Fitting a nanobody to the bacterial UPF0102 protein U27_02786

How does a binder cover a surface where oily side chains lie among charged and polar ones? This site on the bacterial UPF0102 protein U27_02786 spans a helix and nearby strands and loops, mixing leucine, isoleucine and aromatic rings with lysine, arginine and serine. Burying carbon is favorable, but any polar group stripped of water needs a new partner.

The target sequence is: MTQRRIDIGKQGEGLAQEYLRQHDYMIIQKNFRCKAGEIDIIAKDRNVVVFIEVRTQTSNLYGPAYNTVTPSKQKQVKRVALYYISQHNLVNTQFRFDVIGITLNPDTGEHHLDHIQNAF

The starting nanobody (VHH) is: QVQLQESGGGLVQPGGSLRLSCAASGFTVSEYFMYWVRQAPEKGLEWVSTIFADESITYYKDSVKGRFTVSRDNAKNTLYLQMNSLKPEDAAQYYCATLGFTGKIKEYRGQGTQVTVSS

Modelled complex:
Amino acid sequence: MTQRRIDIGKQGEGLAQEYLRQHDYMIIQKNFRCKAGEIDIIAKDRNVVVFIEVRTQTSNLYGPAYNTVTPSKQKQVKRVALYYISQHNLVNTQFRFDVIGITLNPDTGEHHLDHIQNAF
Amino acid sequence: QVQLQESGGGLVQPGGSLRLSCAASGFTVSEYFMYWVRQAPEKGLEWVSTIFADESITYYKDSVKGRFTVSRDNAKNTLYLQMNSLKPEDAAQYYCATLGFTGKIKEYRGQGTQVTVSS
């Protein structure tokens, strides 16, 4: 991943976190990683634990950013979530998997954000 | 029906070893995420170790790294926890578990096996 793409990804994750706070989510953890993969944001929406994949792009030529979560990535996120749930003794909670898609305009700094609940 | 049965607990001296077994029925251990948790008297459940299904990826609580090894024997449909260099703080009821999906997470956990460490 190039340095420019790393910076864009970090900006997108920051925007997603601010969006979540504005909508009364409590962010539990960011960038949870293990050898099976990673989860960008883990948050709580009332009593629901939400595992969130953030997809950021600077062009709309490839369609909405949230369409880039492949079946392989979905399986990876689910596997990492099971590990998190077992490790933190959350087995009796409700959960869901969301995607936040962000399109940044690097020239203006403007952005568009889509939050897809129960995306997978 | 999913069933898990732990065995191999007992009394050991500090520094001793035990091997816990978790016999599974109603599912194939190699196809599922499995883990060990433990509970000392009047304490909450404490995660100990995890083994992933298809990649044999393992994780350990920091305090047991290097002393405990999780493994499985697919032919016997059995999960193991090899515990070496046991300490008094390892004394607990040990449970093996797996997670199922039925619209929400459901834990399947056995009745446990007692590990006692005394001088």

Residues are numbered sequentially along each chain, not by an antibody convention. All structures and binding changes here are computed predictions, not experimental observations. Each step edits the incumbent, the best design so far, and is compared with it.

What does glutamine in place of Ile105, in the binder's CDR3 loop, do to binding?

Prediction: Computed binding goes down sharply. Ile105 rests against the target's Ile85 and Phe95, whereas the variant cannot be placed reliably. A polar amide is probably a poor partner for these hydrophobic side chains.

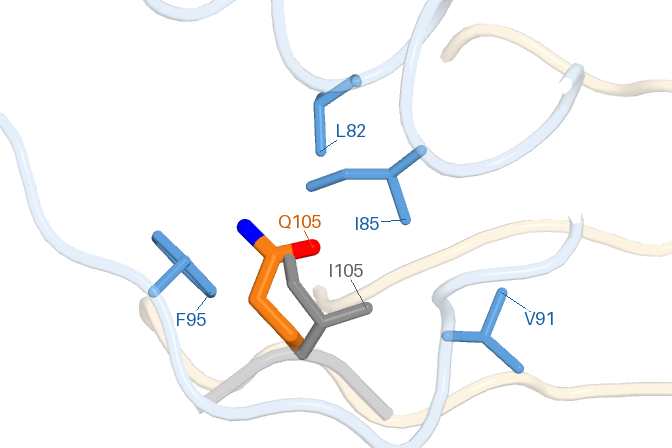
Glutamine (orange) in place of Ile105 (gray) is overlaid on the earlier pose, with target Leu82, Ile85, Val91 and Phe95 in blue. In every panel, a dashed line is a polar contact in that particular model; only those that persist from model to model count as bonds in the text.

What about arginine in place of Phe33 in CDR1, together with phenylalanine in place of Tyr59 in CDR2?

Prediction: The pair is expected to reduce affinity greatly. Phe33 covers target Leu82, Tyr83 and Ser86, while Tyr59 meets target Cys34, Lys35 and Tyr83 and hydrogen-bonds to the Lys35 backbone. No dependable arrangement emerges afterward. A buried charge or the missing hydroxyl could be responsible.

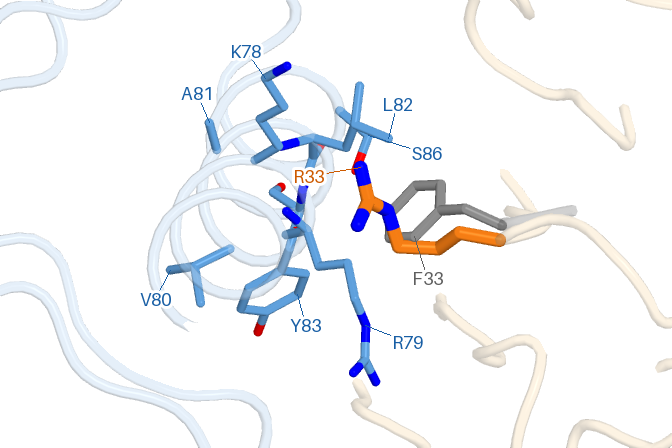
Arginine in place of Phe33 is overlaid on the earlier pose near target Leu82, Tyr83 and Ser86.

How does the binder fare with glutamate in place of Asp54 in CDR2 and tryptophan in place of Leu99 in CDR3?

Prediction: The modelled interaction gets much weaker, and its geometry becomes uncertain. Asp54 has no lasting partner, but Leu99 nestles among target Leu82, Ile85 and Val91. Crowding by tryptophan is plausible, though this step cannot separate the edits.

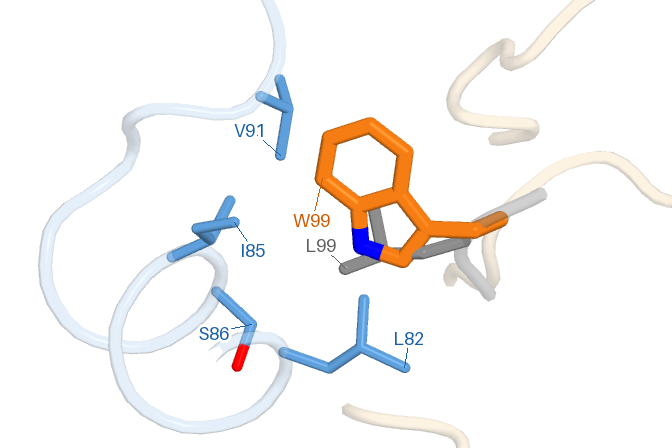
Tryptophan in place of Leu99 is overlaid on the earlier pose beside target Leu82, Ile85, Ser86 and Val91.

What follows from tyrosine in place of Thr50 in CDR2?

Prediction: Computed binding falls steeply. The compact threonine touches target Tyr83, and the variant finds no convincing fit. There may simply be no room for a second ring.

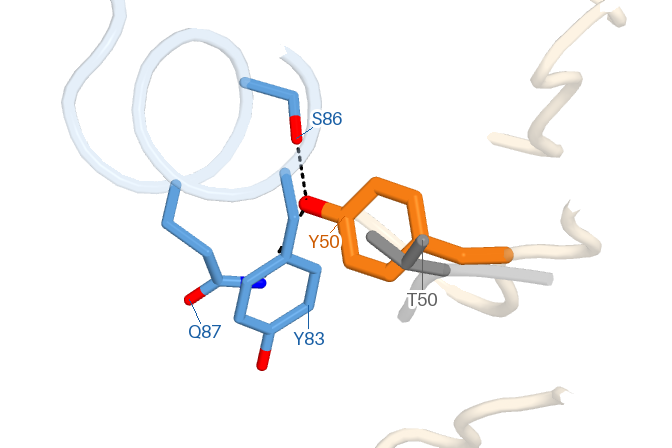
Tyrosine in place of Thr50 appears with target Tyr83, Ser86 and Gln87.

And phenylalanine in place of Tyr35 in CDR1?

Prediction: This edit is expected to reduce affinity. Tyr35 lies against target Ser86, and without its hydroxyl the binder's placement is unclear. The polar tip may suit that neighborhood, although no hydrogen bond to the target appears.

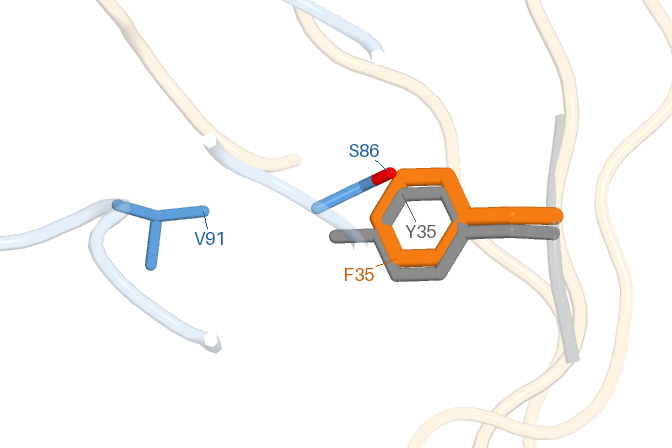
Phenylalanine in place of Tyr35 is shown with target Ser86 and Val91.

What happens with phenylalanine in place of Leu99 in CDR3?

Prediction: The modelled interaction gets weaker, so the starting design is still the incumbent. Leucine's fit against target Leu82, Ile85 and Val91 gives way to an unsettled complex. Phenylalanine is hydrophobic too, suggesting that size or shape is the difficulty.

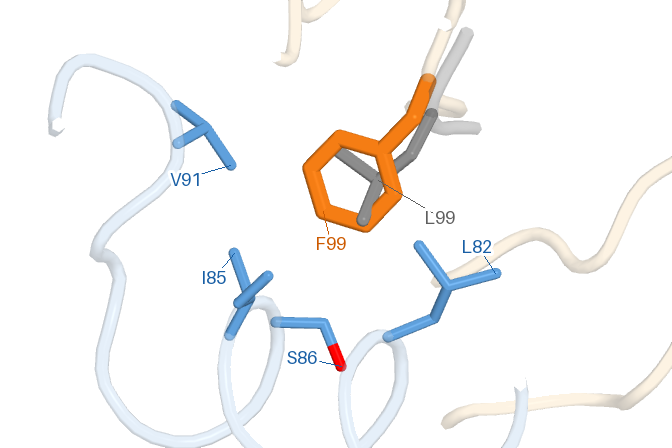
Phenylalanine in place of Leu99 is drawn among target Leu82, Ile85, Ser86 and Val91.

How does leucine in place of Ile105 in CDR3 compare?

Prediction: Computed binding goes up, and this design becomes the incumbent. Leucine keeps the contacts with target Ile85 and Phe95 and also reaches Val91. The two residues are isomers, so moving the branch farther from the backbone apparently fills this hydrophobic patch better.

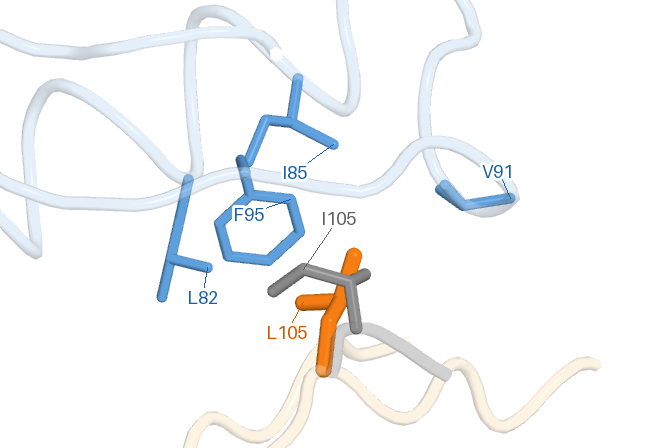
Leucine in place of Ile105 appears with target Leu82, Ile85, Val91 and Phe95.

What does glutamate in place of Asp54 in CDR2 do alone?

Prediction: Computed binding stays about level, and the edit is not kept. Where aspartate has no regular partner, the longer glutamate forms a salt bridge with target Arg79, perhaps only repaying the cost of shedding water. This points toward tryptophan at binder position 99 as the cause of the earlier paired loss.

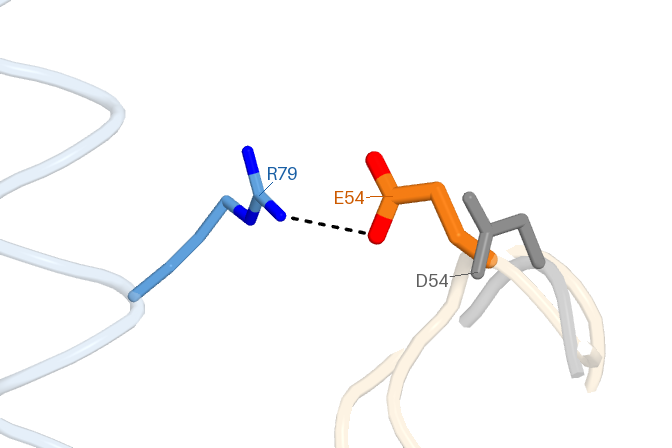
Glutamate in place of Asp54 is shown with target Arg79.

What comes of glutamate in place of Gly100 and serine in place of Thr102, both in CDR3?

Prediction: The pair is expected to enhance affinity, and both edits join the incumbent. Neither position touches the target consistently, before or after. Nearby, binder Leu99 gains contact with target Ile85, while binder Phe101 leaves target Phe95. The loop may settle differently, but the contacts do not clearly explain the gain, and neither edit can be credited alone.

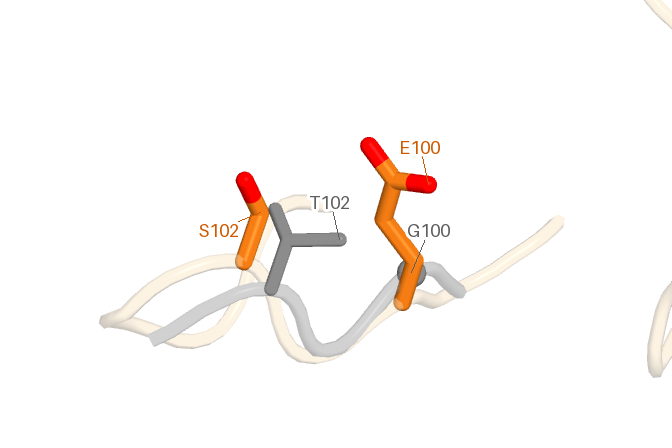
Glutamate in place of Gly100 and serine in place of Thr102 appear with no target residue near enough to draw.

What if the binder carries glycine in place of Phe33 in CDR1 and tryptophan in place of Tyr59 in CDR2?

Prediction: The modelled interaction gets far weaker, leaving no trustworthy structure. Glycine removes the ring covering target Leu82, Tyr83 and Ser86, while tryptophan adds bulk and may break the hydrogen bond to target Lys35. Either could account for the loss.

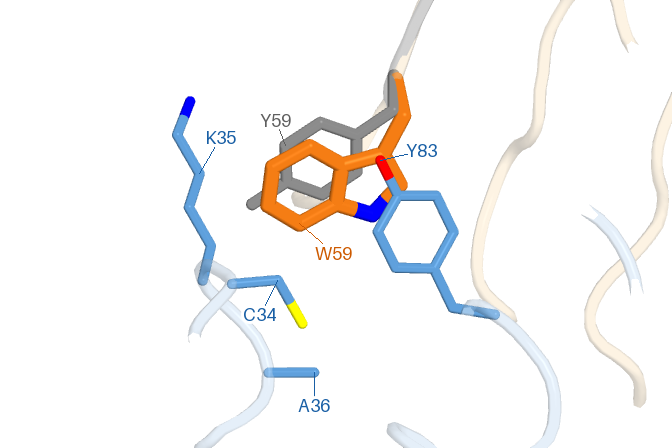
Tryptophan in place of Tyr59 is overlaid on the earlier pose near target Cys34, Lys35, Ala36 and Tyr83.

Within CDR3, what is the effect of valine in place of Phe101 and phenylalanine in place of Leu105?

Prediction: Computed binding drops heavily. Phe101 spans target Lys78, Leu82 and Phe97, whereas valine meets only Phe95. The new ring at 105 keeps target Ile85 and Phe95 but trades Val91 for Phe51, Ala81 and Leu82, and its backbone hydrogen-bonds to target Asn92. Elsewhere, binder Leu45 loses its backbone hydrogen bond to target Asn89. The new contacts seem to reflect a shifted interface that fits less well.

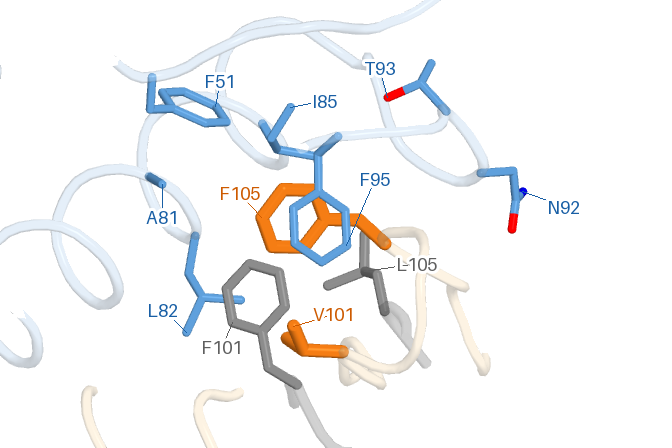
Valine in place of Phe101 and phenylalanine in place of Leu105 appear with target Phe51, Leu82, Ile85, Asn92 and Phe95.

How does glutamate in place of Asp54 behave in the present incumbent?

Prediction: Expected affinity is essentially unchanged, so aspartate stays. In this background Asp54 already forms a salt bridge with target Arg79, which glutamate only grazes. Whichever acid makes it, the bridge from this position seems to matter little.

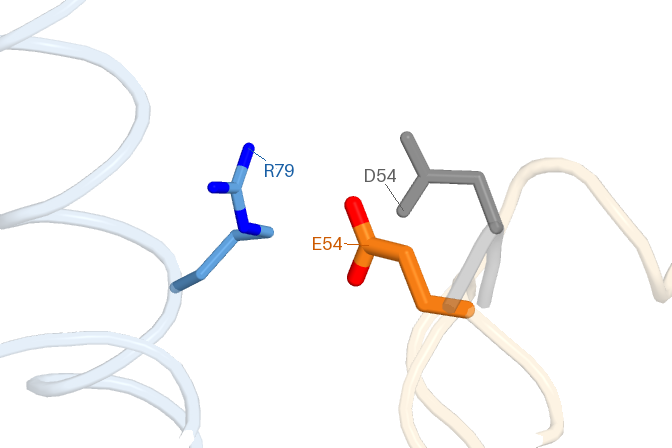
Glutamate in place of Asp54 is drawn beside target Arg79.

What about tryptophan in place of Phe101 with phenylalanine in place of Leu105, again in CDR3?

Prediction: A large reduction in affinity is expected. Tryptophan merely brushes target Lys78, Phe95 and Phe97, losing phenylalanine's close fit. Binder Phe105 exchanges target Val91 for Leu82, and binder Leu99 parts from target Ser86. The enlarged side chains may crowd each other, but their separate effects are unknown.

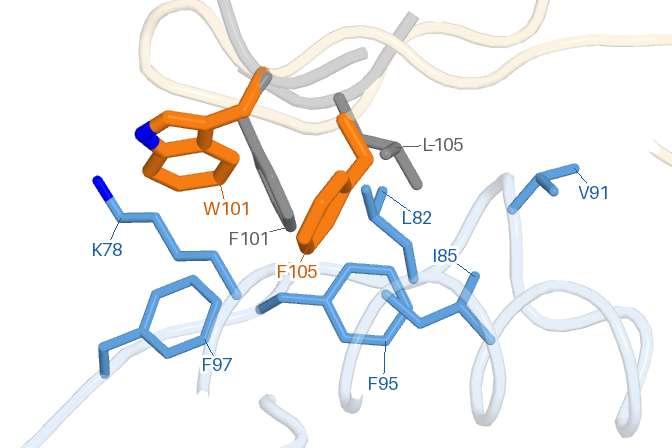
Tryptophan in place of Phe101 and phenylalanine in place of Leu105 appear with target Lys78, Leu82, Ile85, Phe95 and Phe97.

Where do glutamine in place of Tyr35 in CDR1 and asparagine in place of Phe101 in CDR3 lead?

Prediction: Computed binding goes down a long way, with no clear docking arrangement. The incumbent's rings lie against target Ser86 and against target Lys78, Leu82 and Phe97, respectively. Smaller, polar amides probably cannot replace that surface, though one edit may dominate.

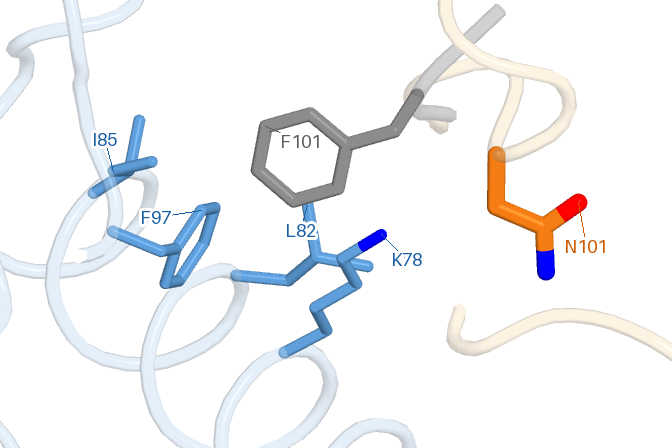
Asparagine in place of Phe101 is overlaid on the earlier pose near target Lys78, Leu82, Ile85 and Phe97.

What does aspartate in place of Glu55 in CDR2 change?

Prediction: The modelled interaction gets stronger, and the edit is carried forward. Both acids form a salt bridge with target Arg79, but now binder Ala53 adds a backbone hydrogen bond to that arginine. The shorter acid may draw the loop closer, outweighing a lost contact between binder Leu99 and target Ile85.

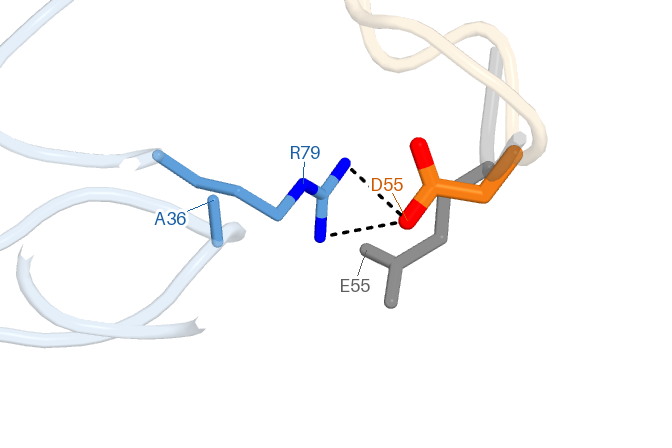
Aspartate in place of Glu55 is shown with target Ala36 and Arg79.

What happens with glutamate in place of Asp55 and isoleucine in place of Leu105, restoring two starting residues?

Prediction: Computed binding declines sharply, and the incumbent stands. The salt bridge to target Arg79 survives, but binder Ala53 loses its hydrogen bond, and isoleucine no longer reaches target Val91. In the binder's framework, Leu45 and Trp47 also lose contacts with target Asn89 and Ser86, respectively. This agrees with the two separate gains and suggests that geometry matters even when chemistry is conserved.

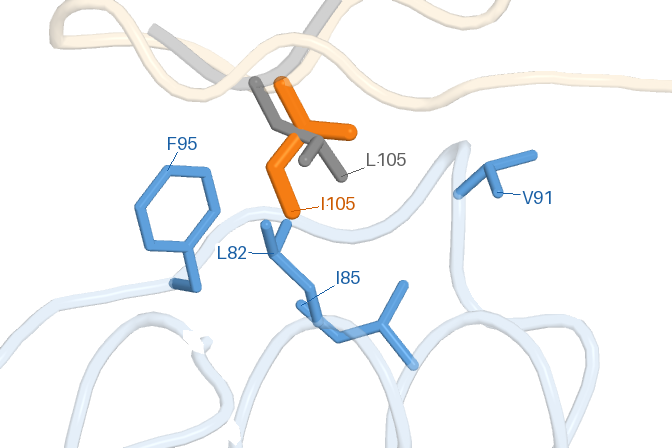
Isoleucine in place of Leu105 appears with target Leu82, Ile85, Val91 and Phe95.

How does glycine in place of Leu99 in CDR3 fare?

Prediction: It is expected to reduce affinity severely. Leu99 now lies against target Leu82, Ser86 and Val91, while the variant's position is poorly defined. Glycine probably leaves a gap and loosens the loop. Taken with the aromatic replacements, this suggests a space suited to leucine's size.

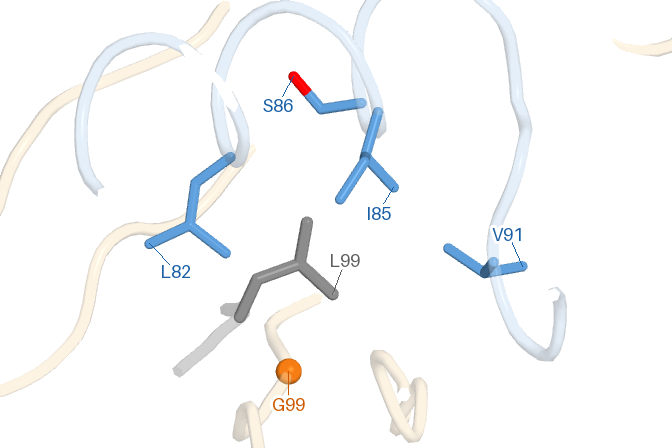
Glycine in place of Leu99 is drawn with target Leu82, Ile85, Ser86 and Val91.

What results from proline in place of Ala53 in CDR2 and glycine in place of Phe101 in CDR3?

Prediction: The modelled interaction gets much weaker, and no reliable complex emerges. Proline could distort the backbone that hydrogen-bonds to target Arg79, while glycine removes the ring against target Lys78, Leu82 and Phe97. Either or both may be responsible.

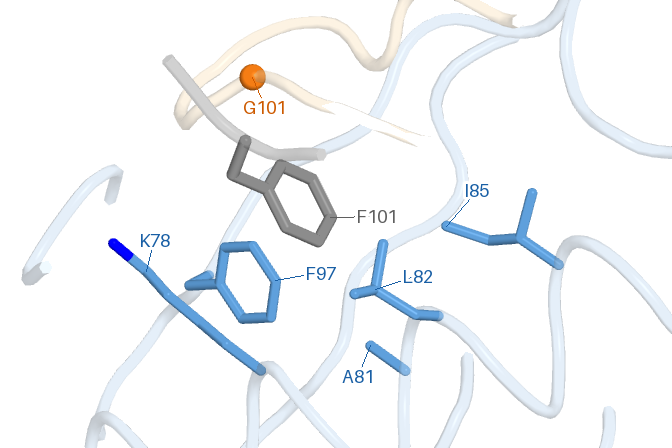
Glycine in place of Phe101 is overlaid on the earlier pose near target Lys78, Leu82 and Phe97.

The best design overall carries aspartate in place of Glu55, glutamate in place of Gly100, serine in place of Thr102 and leucine in place of Ile105. Its computed binding is far stronger than that of the starting nanobody, and its interface is predicted with moderate confidence.

Its sequence is: QVQLQESGGGLVQPGGSLRLSCAASGFTVSEYFMYWVRQAPEKGLEWVSTIFADDSITYYKDSVKGRFTVSRDNAKNTLYLQMNSLKPEDAAQYYCATLEFSGKLKEYRGQGTQVTVSS

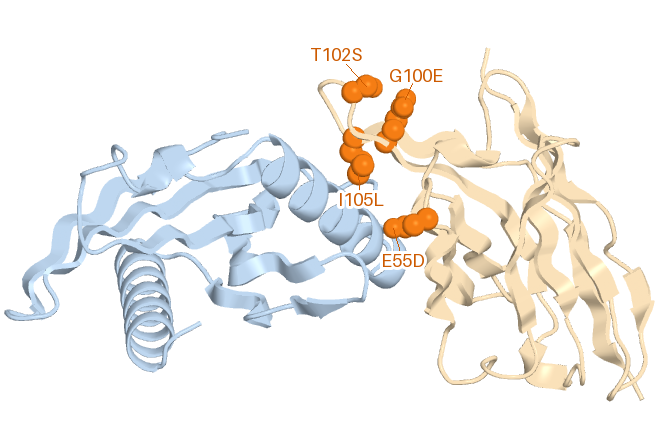
The whole final complex shows the target in pale blue and the binder in pale orange, with side chains that differ from the start as orange spheres.

What, then, does this target want from a binder? The predictions favor closely fitted hydrophobic side chains in CDR3: leucines at 99 and 105 over target Leu82, Ile85, Val91 and Phe95, and phenylalanine at 101 reaching target Lys78 and Phe97. Around target Tyr83 and Ser86 they favor keeping the binder's aromatic Phe33, Tyr35, Trp47, Phe52 and Tyr59, with a compact Thr50 among them. Of these binder positions, 33, 59 and 101 change only in paired edits, and 47 and 52 are untested.

At target Arg79, the predictions favor a short acid at binder position 55, supported by the backbone of Ala53, while position 54 accepts either acid. The binder's Glu100 and Ser102 are favored as a pair without steady contacts of their own. The changes to avoid, on this computed evidence, are bulky rings at 50 or 99, glycine at 99, a polar amide or possibly a ring at 105, and removal of the Tyr35 hydroxyl.